# Fitting a helical minibinder to a phage tail protein

How does one small protein cover a surface that is both oily and charged? This site on a phage tail protein places aromatic and aliphatic side chains beside a loop with acids, an arginine and exposed backbone. A binder has to bury the nonpolar surface while finding partners for any polar groups it shields from water.

Here is the target: MDLTGYLTINGTDLWTQHHCFLAETERGGHVNMDALLRMPKAKEITTVDFREHNGVELPDNPDVKLSSIERTLQFWLSAQSAAVRLQRYKQVAALLVSGKLAMAVKNYRTYNLIYQDMPAEPEWYDSQDGSLYGVLFSVKFLEPQPEV

And here is our starting minibinder, 86 residues long: MSFQDLRIEYYTLTNEADLFGFDGEAIREVKKEVIRLGREVLRSGKLSPEDSKVLKDLLLAILEDDDDDDDEINEEIEEIYRRLFN

Predicted complex (target, then binder):
């Protein structure tokens, strides 16, 4: 599998640099797709509630403004040794907490994110024959100024 | 090699295809690797209970998705499933 160019953060290609990608662990699962495509909440629009009218009145030219949104993404990272896996994991962790993140998703858009939390412990997987070492981890990001 | 890794790759490629635009060649490469490792299991007779569950789930997912473009590969997947799990 070759995911070159599919996901970058601040110009770092997660696949070529860290053997890391947005992963699904369940058949029919859409954890990452749902997180990336979920619509932000709209901010409240000022309305007027006249006692003599049903419902509320809108401004003449209402404009929808979007609230910030949290996006939780699931990653898989692997290596041919436990030492390289740990090195790659540390490098990805350092990148994620480095400040403002421009995460480019091929064929779609760039998300402007900031690291917020790792909501669960990483899960470490060692193949019994020692041929592959993986780690599954989820990261919560904030998109302060979301786009649609 | 790990069947867990292959299951994650298969689910990622199939479930995120619309967003990332993965082509069928990447999916076929995963299926070929599943065949290679499944044949090794048949030859050796060694498969841990944990790996057995993962492999069974993966083979069933491939068979249920049944892509006509991959008839020969899917036939080999079906044969491996039948010999390992009925």
């Amino acid at each position: 599998m070759d995911l070159t160019g599919y996901l970058t953060i601040n110009g770092t290609d997660l696949w070529t640099q860290h053997h890391c990608f947005l992963a699904e662990t369940e058949r029919g699962g859409h954890v990452n797709m749902d997180a990336l495509l979920r619509m932000p909440k709209a901010k409240e629009i000022t309305t007027v509630d006249f006692r003599e009218h049903n419902g509320v009145e809108l401004p003449d030219n209402p404009d929808v403004k979007l609230s910030s949104i949290e996006r939780t993404l699931q990653f898989w990272l692997s290596a041919q040794s436990a030492a390289v896996r740990l090195q790659r994991y540390k490098q990805v962790a350092a990148l994620l907490v480095s400040g403002k993140l421009a995460m480019a998703v091929k064929n779609y858009r760039t998300y402007n994110l900031i690291y917020q939390d790792m909501p669960a412990e990483p899960e470490w997987y060692d193949s019994q024959d020692g041929s592959l070492y993986g780690v599954l981890f989820s990261v919560k990001f904030l998109e302060p100024q979301p786009e649609v | 090699m790990s069947f867990q890794d292959l299951r994650i790759e298969y689910y990622t490629l199939t479930n995120e295809a619309d967003l990332f635009g993965f082509d069928g060649e990447a999916i076929r490469e995963v299926k070929k690797e599943v065949i290679r490792l499944g044949r090794e299991v048949l030859r050796s007779g060694k498969l841990s209970p944990e790996d057995s569950k993962v492999l069974k789930d993966l083979l069933l997912a491939i068979l249920e998705d049944d892509d006509d473009d991959d008839d020969e590969i899917n036939e080999e997947i079906e044969e491996i499933y039948r010999r390992l799990f009925n």

Every structure and outcome we discuss is a computer prediction, with binding judged by a model's score for the interface. Mutations are always in the binder, and each round starts from the running best and is compared with it.

## Round 1: M1→G + A61→L

The binder's M1 makes a backbone hydrogen bond to target S131, and its A61, in helix 3, rests against target R27. Computed binding goes down, so we keep the starting design. Leucine still meets R27, but glycine has no stable contact. A looser N-terminus may be responsible.

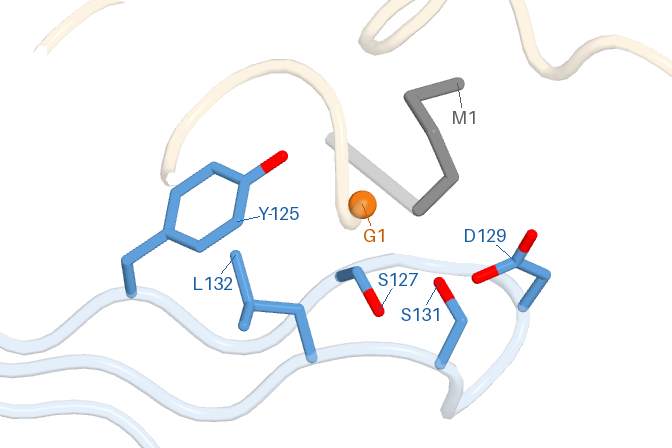
M1→G near target S131 and L132, with the old side chain gray, the new one orange and target residues blue. The close-ups each come from a single predicted structure, whose polar contacts are dashed; the text counts only contacts that most of the models share.

## Round 2: T12→N + F20→Y

Both positions lie in helix 1. T12 touches target F21 and A23 and hydrogen-bonds to the E24 backbone, while F20 sits against target Y6, L22 and V105. The variant is far inferior by the score and is dropped. It cannot be placed reliably, so we have no contacts to interpret. Perhaps one or both sites resist a larger, more polar side chain.

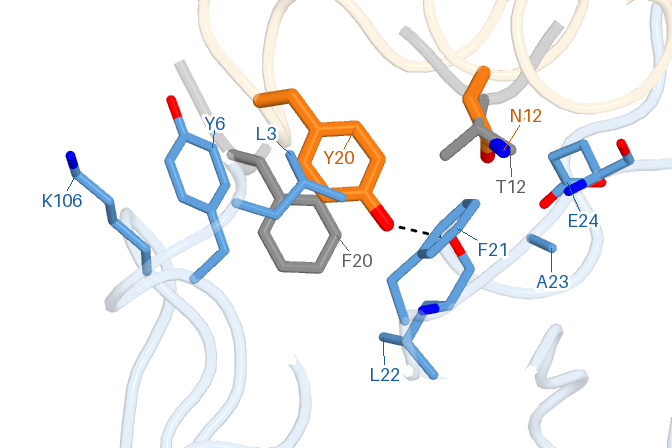
T12→N and F20→Y with target Y6, F21, L22, A23 and E24.

## Round 3: Y11→R + E16→N

In helix 1, Y11 lies along the target loop from E24 to R27. E16 hydrogen-bonds to target N32, close to the like charge of E24. Computed binding falls, and we keep neither. Asparagine only grazes the target, while arginine follows the same loop and brings its positive charge near target R27. That repulsion could contribute.

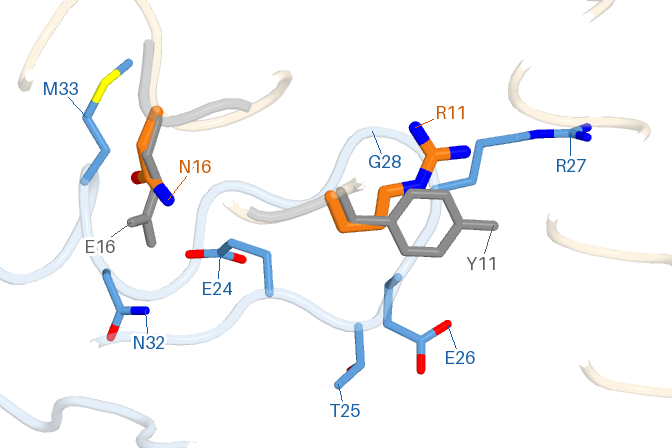
Y11→R and E16→N with target E24 through G28, N32 and M33.

## Round 4: E29→M + E64→D

E29, in helix 2, has no lasting target contact, and E64, in helix 3, forms a salt bridge with target R27. Computed binding is about level, leaving the starting design in place. Methionine finds no partner and the shorter acid keeps the bridge, which probably explains the tie.

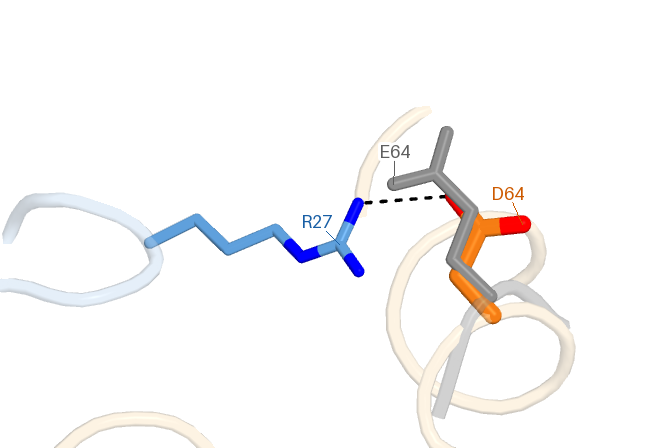
E64→D beside target R27.

## Round 5: Q4→K + D5→E + E64→L

Early in helix 1, Q4 touches target Y125, and D5 touches target W76 and L132. E64 pairs with target R27. Computed binding goes up, and this becomes the running best.

K4 now reaches W76 as well as Y125, and E5 hydrogen-bonds to target W76 and S78. L64 gives up the salt bridge but stays against R27. The longer side chains in helix 1 plausibly fit the target's strands better, though we cannot divide the credit.

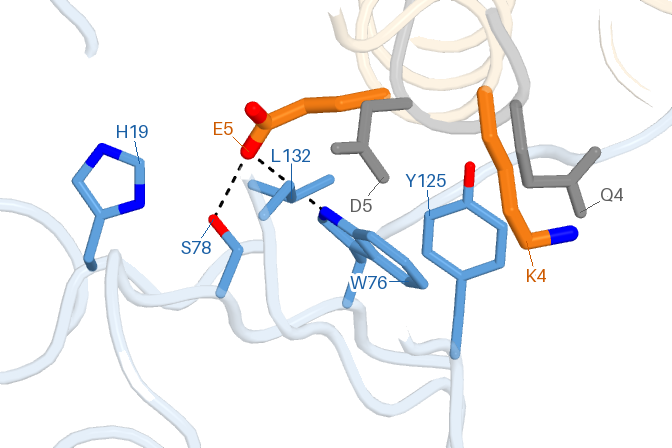
Q4→K and D5→E with target W76, S78, Y125 and L132.

## Round 6: M1→Q + E16→F

The binder's M1 now only brushes target S131, and E16 still sits between target E24 and N32. By the score, little changes, and the running best stands. Glutamine remains peripheral. Phenylalanine contacts target L22, N32 and M33, but binder N15 loses hydrogen bonds to the target loop, so gains and losses may cancel.

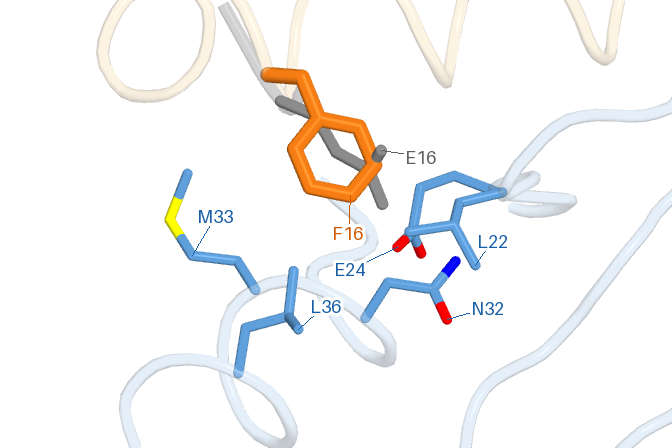
E16→F among target L22, E24, N32 and M33.

## Round 7: L13→H + N15→D + E29→A

L13, in helix 1, leans on the target's M1, which E29 just grazes. N15 hydrogen-bonds along the target loop at E26, G28, G29 and H30. This combination is inferior by the score and is set aside.

Histidine keeps the M1 contact, and alanine has none. D15 bonds to target H30 but approaches the negative E24. Added polarity at 13 or the altered loop bonding could matter, but the contacts do not single out a cause.

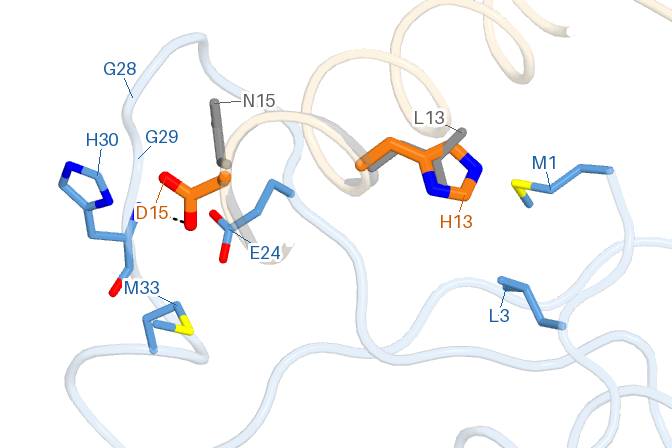
L13→H and N15→D with target M1, E24, G28, G29 and H30.

## Round 8: E16→N + A26→L

E16 bonds to target N32 while sitting beside the acidic E24. A26, in helix 2, makes no consistent contact. Computed binding rises sharply, and both mutations go forward.

L26 reaches target M1, D2 and Y6, and the backbone of binder D23 gains a hydrogen bond to Y6. N16 touches the target only lightly but removes a like-charge pairing. New packing and reduced repulsion may both help, although E16→N was also part of the inferior pair in round 3.

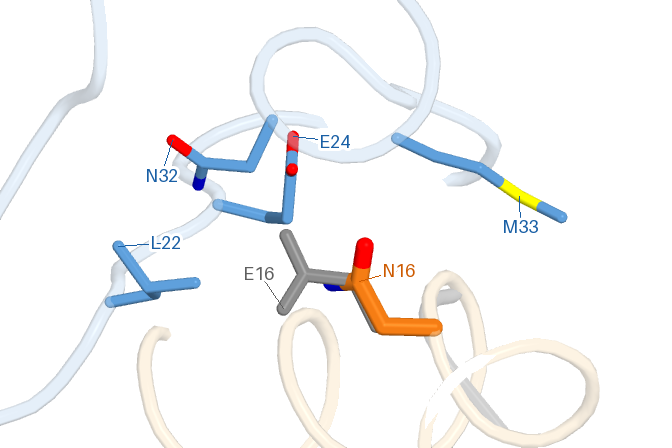
E16→N with target L22, E24, N32 and M33.

## Round 9: M1→S + E9→Y

The binder's M1 skims target S131, and E9, in helix 1, touches the target's M1. The result is superior by the score, giving us a new running best. Serine stays at the margin, while tyrosine spans target M1, W15 and W76. An aromatic ring against tryptophans is the likelier explanation, though it is not tested alone.

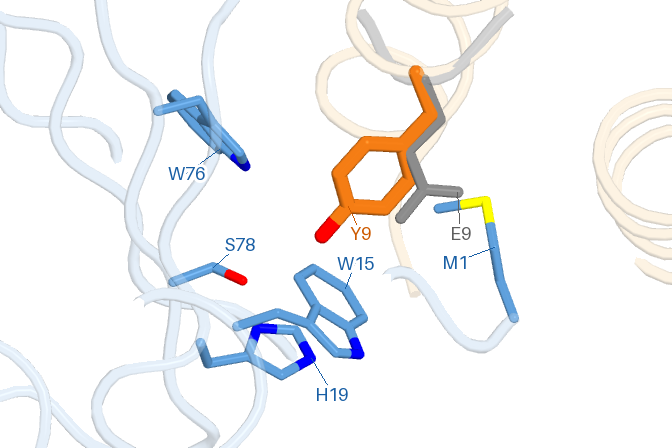
E9→Y with target M1, W15 and W76.

## Round 10: K4→Q + I8→L + N16→E

K4 touches target W76 and Y125, and I8, a turn along helix 1, touches target A23 and W76. In the running best, N16 hydrogen-bonds to target E24 and the M33 backbone. Computed binding drops, so nothing carries over.

Q4 loses W76, L8 trades A23 for target T25, and E16 puts an acid back beside E24. Both thinner packing and renewed repulsion are plausible costs.

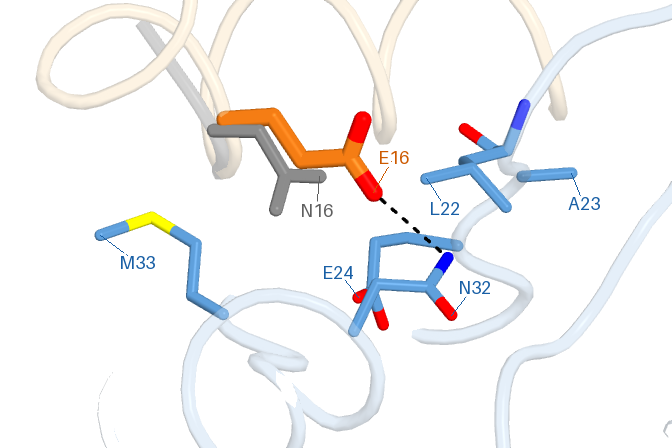
N16→E near target E24, N32 and M33.

## Round 11: N15→D + L55→A + L64→K

N15 bonds to the target backbone at E26 and G29. In helix 3, L55 has no regular target partner and L64 lies against target R27. Computed binding holds roughly steady, as does our running best.

D15 bonds to the backbone of target G28, G29 and H30, perhaps offsetting its closeness to E24. A55 stays out of contact, and K64 still meets R27.

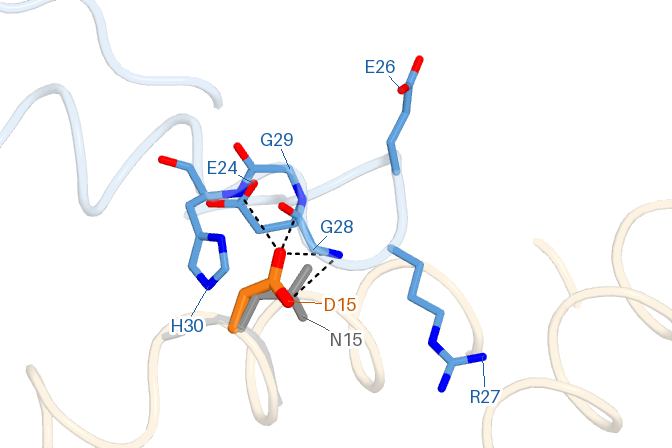
N15→D with target E24 and the loop from E26 to H30.

## Round 12: E5→V + L64→Y

E5 hydrogen-bonds to target W76 and S78, and L64 touches target R27. Computed binding goes down steeply, and we discard the pair. Valine contacts target W76 and L132, but its side chain cannot hydrogen-bond, and binder K4 loses W76. Tyrosine remains on R27. Disruption around W76 may contribute, as may the extra bulk at 64.

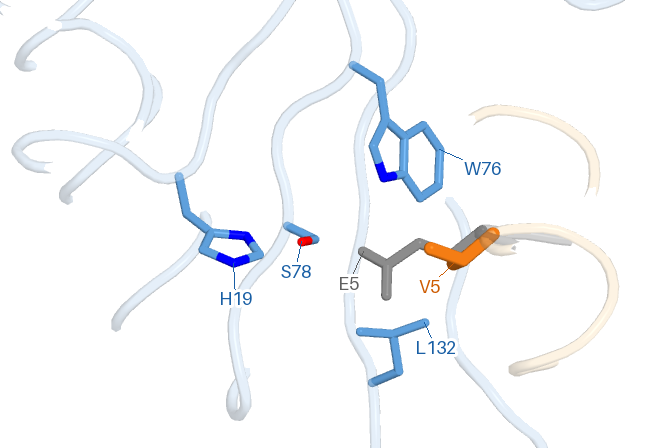
E5→V with target H19, W76, S78 and L132.

## Round 13: K4→Y + L19→F + L64→K

K4 lies on target W76 and Y125, and L64 on target R27. L19, late in helix 1, sits among target M33, L36 and Y108. The variant is comparable by the score and is not adopted.

Y4 and K64 keep the same partners. F19 also reaches target L37 and V105, but binder N16 loses its hydrogen bonds, suggesting a trade of polar contacts for packing.

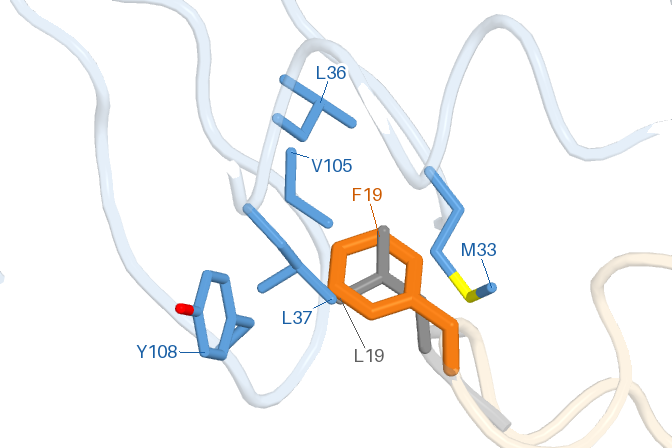
L19→F among target M33, L36, L37, V105 and Y108.

## Round 14: L26→Q + L64→K

L26 rests on target D2 and Y6, and L64 on target R27. Computed binding declines, so both leucines stay. Glutamine hydrogen-bonds to Y6 and the D2 backbone, and lysine keeps R27. Because L64→K has appeared twice in level results, suspicion falls on position 26. New hydrogen bonds may not repay the cost of taking an amide out of water.

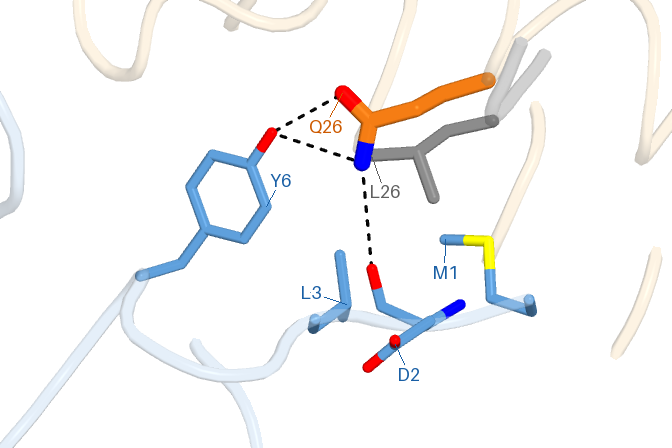
L26→Q with target M1, D2, L3 and Y6.

## Round 15: K4→F + L64→E

Again K4 starts against target W76 and Y125, and L64 against target R27. Computed binding is essentially unchanged, and we retain the running best. Phenylalanine meets the same rings, and glutamate restores the salt bridge. Both positions seem to accept quite different ways of engaging their partners.

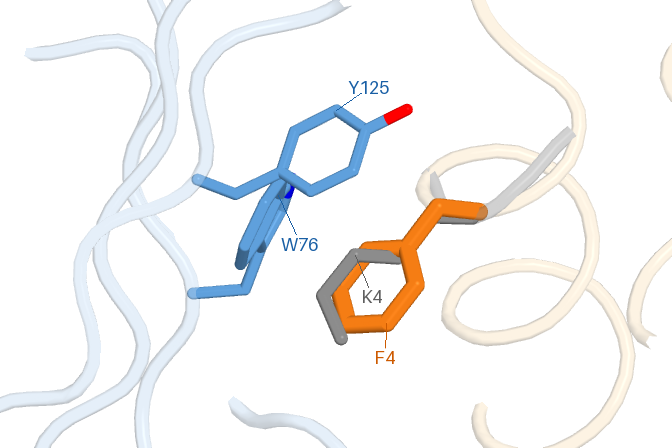
K4→F beside target W76 and Y125.

## Round 16: E5→A + E29→R + D65→G

E5 bonds to target W76 and S78, E29 grazes the target's N-terminus, and D65, in helix 3, forms a salt bridge with target R27. By the score the variant is inferior, so we leave it.

Alanine keeps only packing against W76, arginine stays marginal, and glycine loses contact. Losing polar anchors at separate sites is a likely cost, and glycine may also loosen the helix.

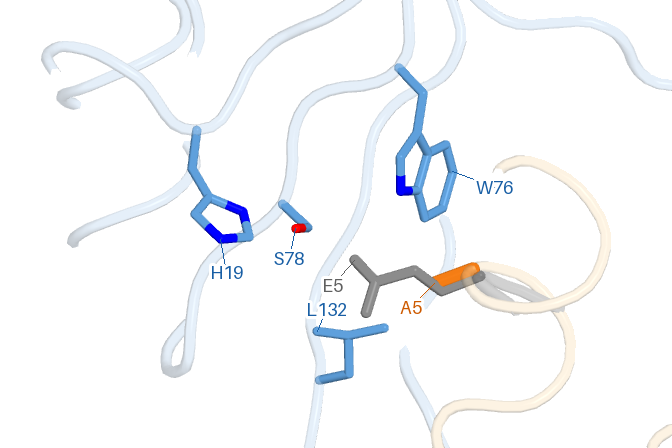
E5→A with target H19, W76, S78 and L132.

## Round 17: Y11→A + N15→D + L55→G

Y11 covers target E24 through R27, N15 bonds to that loop's backbone, and L55 is off the interface. Computed binding hardly moves, and the running best remains.

Alanine keeps only target E24 and E26, and glycine makes no contact. However, D15 bonds to the loop backbone and pairs with target R27, while binder R7 gains a salt bridge to E26. These may compensate for the missing ring.

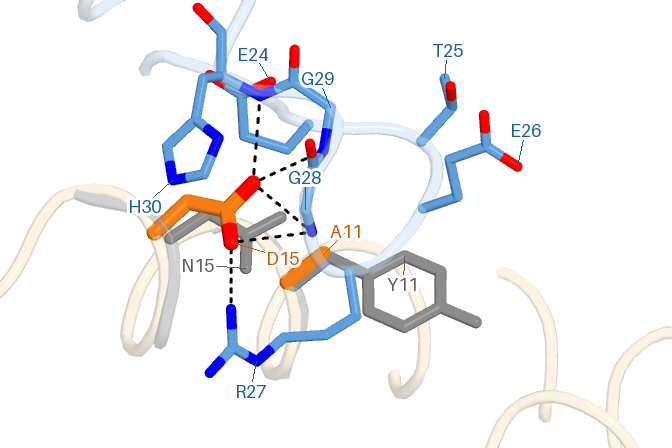
Y11→A and N15→D along the target loop from E24 to H30.

## Round 18: Y9→A + D51→R

Y9 contacts target M1, W15 and W76, whereas D51, in helix 3, only brushes target Y125. Computed binding goes down, and neither mutation is kept. Arginine just reaches target Q128, and alanine loses both tryptophans. This supports our inference that the ring at position 9 matters.

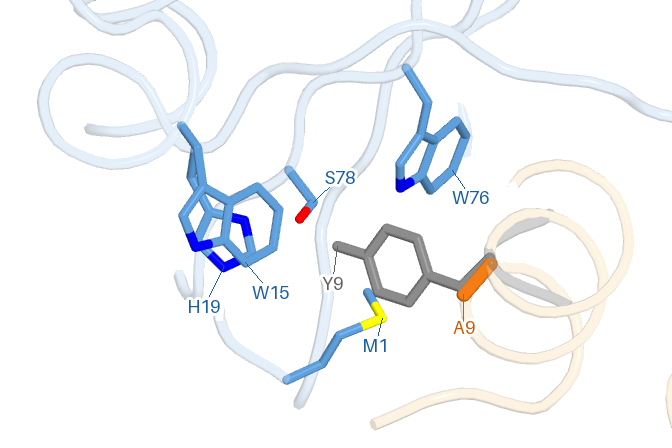
Y9→A with target M1, W15 and W76.

## Round 19: E5→D + I8→M + D65→L

E5 bonds to target W76 and S78, I8 touches target A23 and W76, and D65 pairs with target R27. This variant proves far inferior by the score and is rejected.

Aspartate keeps the hydrogen bonds but loses packing against W76, and methionine shifts from A23 to target T25. L65 touches R27 without a salt bridge, and binder L64 loses that arginine. The losses may add up, though the contacts do not fully explain so large a fall.

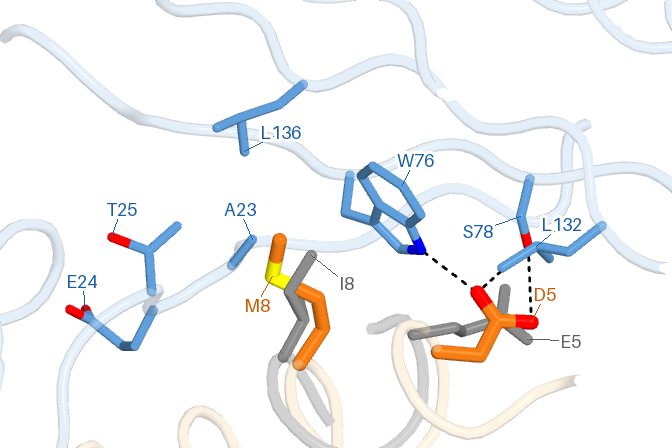
E5→D and I8→M with target A23, T25, W76, S78 and L132.

## The resulting design

The overall best comes from round 9 and is far superior to the start by the score, with a confidently predicted interface. It carries M1→S + Q4→K + D5→E + E9→Y + E16→N + A26→L + E64→L.

Its sequence is: SSFKELRIYYYTLTNNADLFGFDGELIREVKKEVIRLGREVLRSGKLSPEDSKVLKDLLLAILLDDDDDDDEINEEIEEIYRRLFN

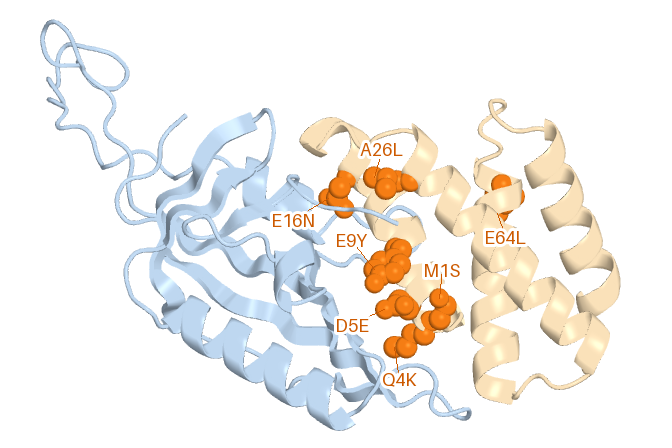
The final complex, with the target pale blue, the binder pale orange and side chains that differ from the start as orange spheres.

## What this target wants from a binder

Because mutations always arrive in groups, these preferences are inferences. Helix 1 carries most of the interface. Around target W76, the predictions favor glutamate at binder position 5 for hydrogen bonding and packing, isoleucine at 8, and an aromatic ring at 9.

Further along, they favor small polar side chains that bond to the target backbone, as binder T12 and N15 do, and a neutral residue at 16, beside target E24. Binder L19, F20 and F22 cover the hydrophobic patch, and leucine at 26 extends that cover around target Y6. On helix 3, they favor keeping an acid at 65 for target R27.

Binder positions 4 and 64 accept varied chemistry, and 19 accommodates phenylalanine. The predictions argue against shortening 5 or 9, making 26 polar, placing arginine at 11 or an acid at 16 beside a like charge, and combining T12→N + F20→Y.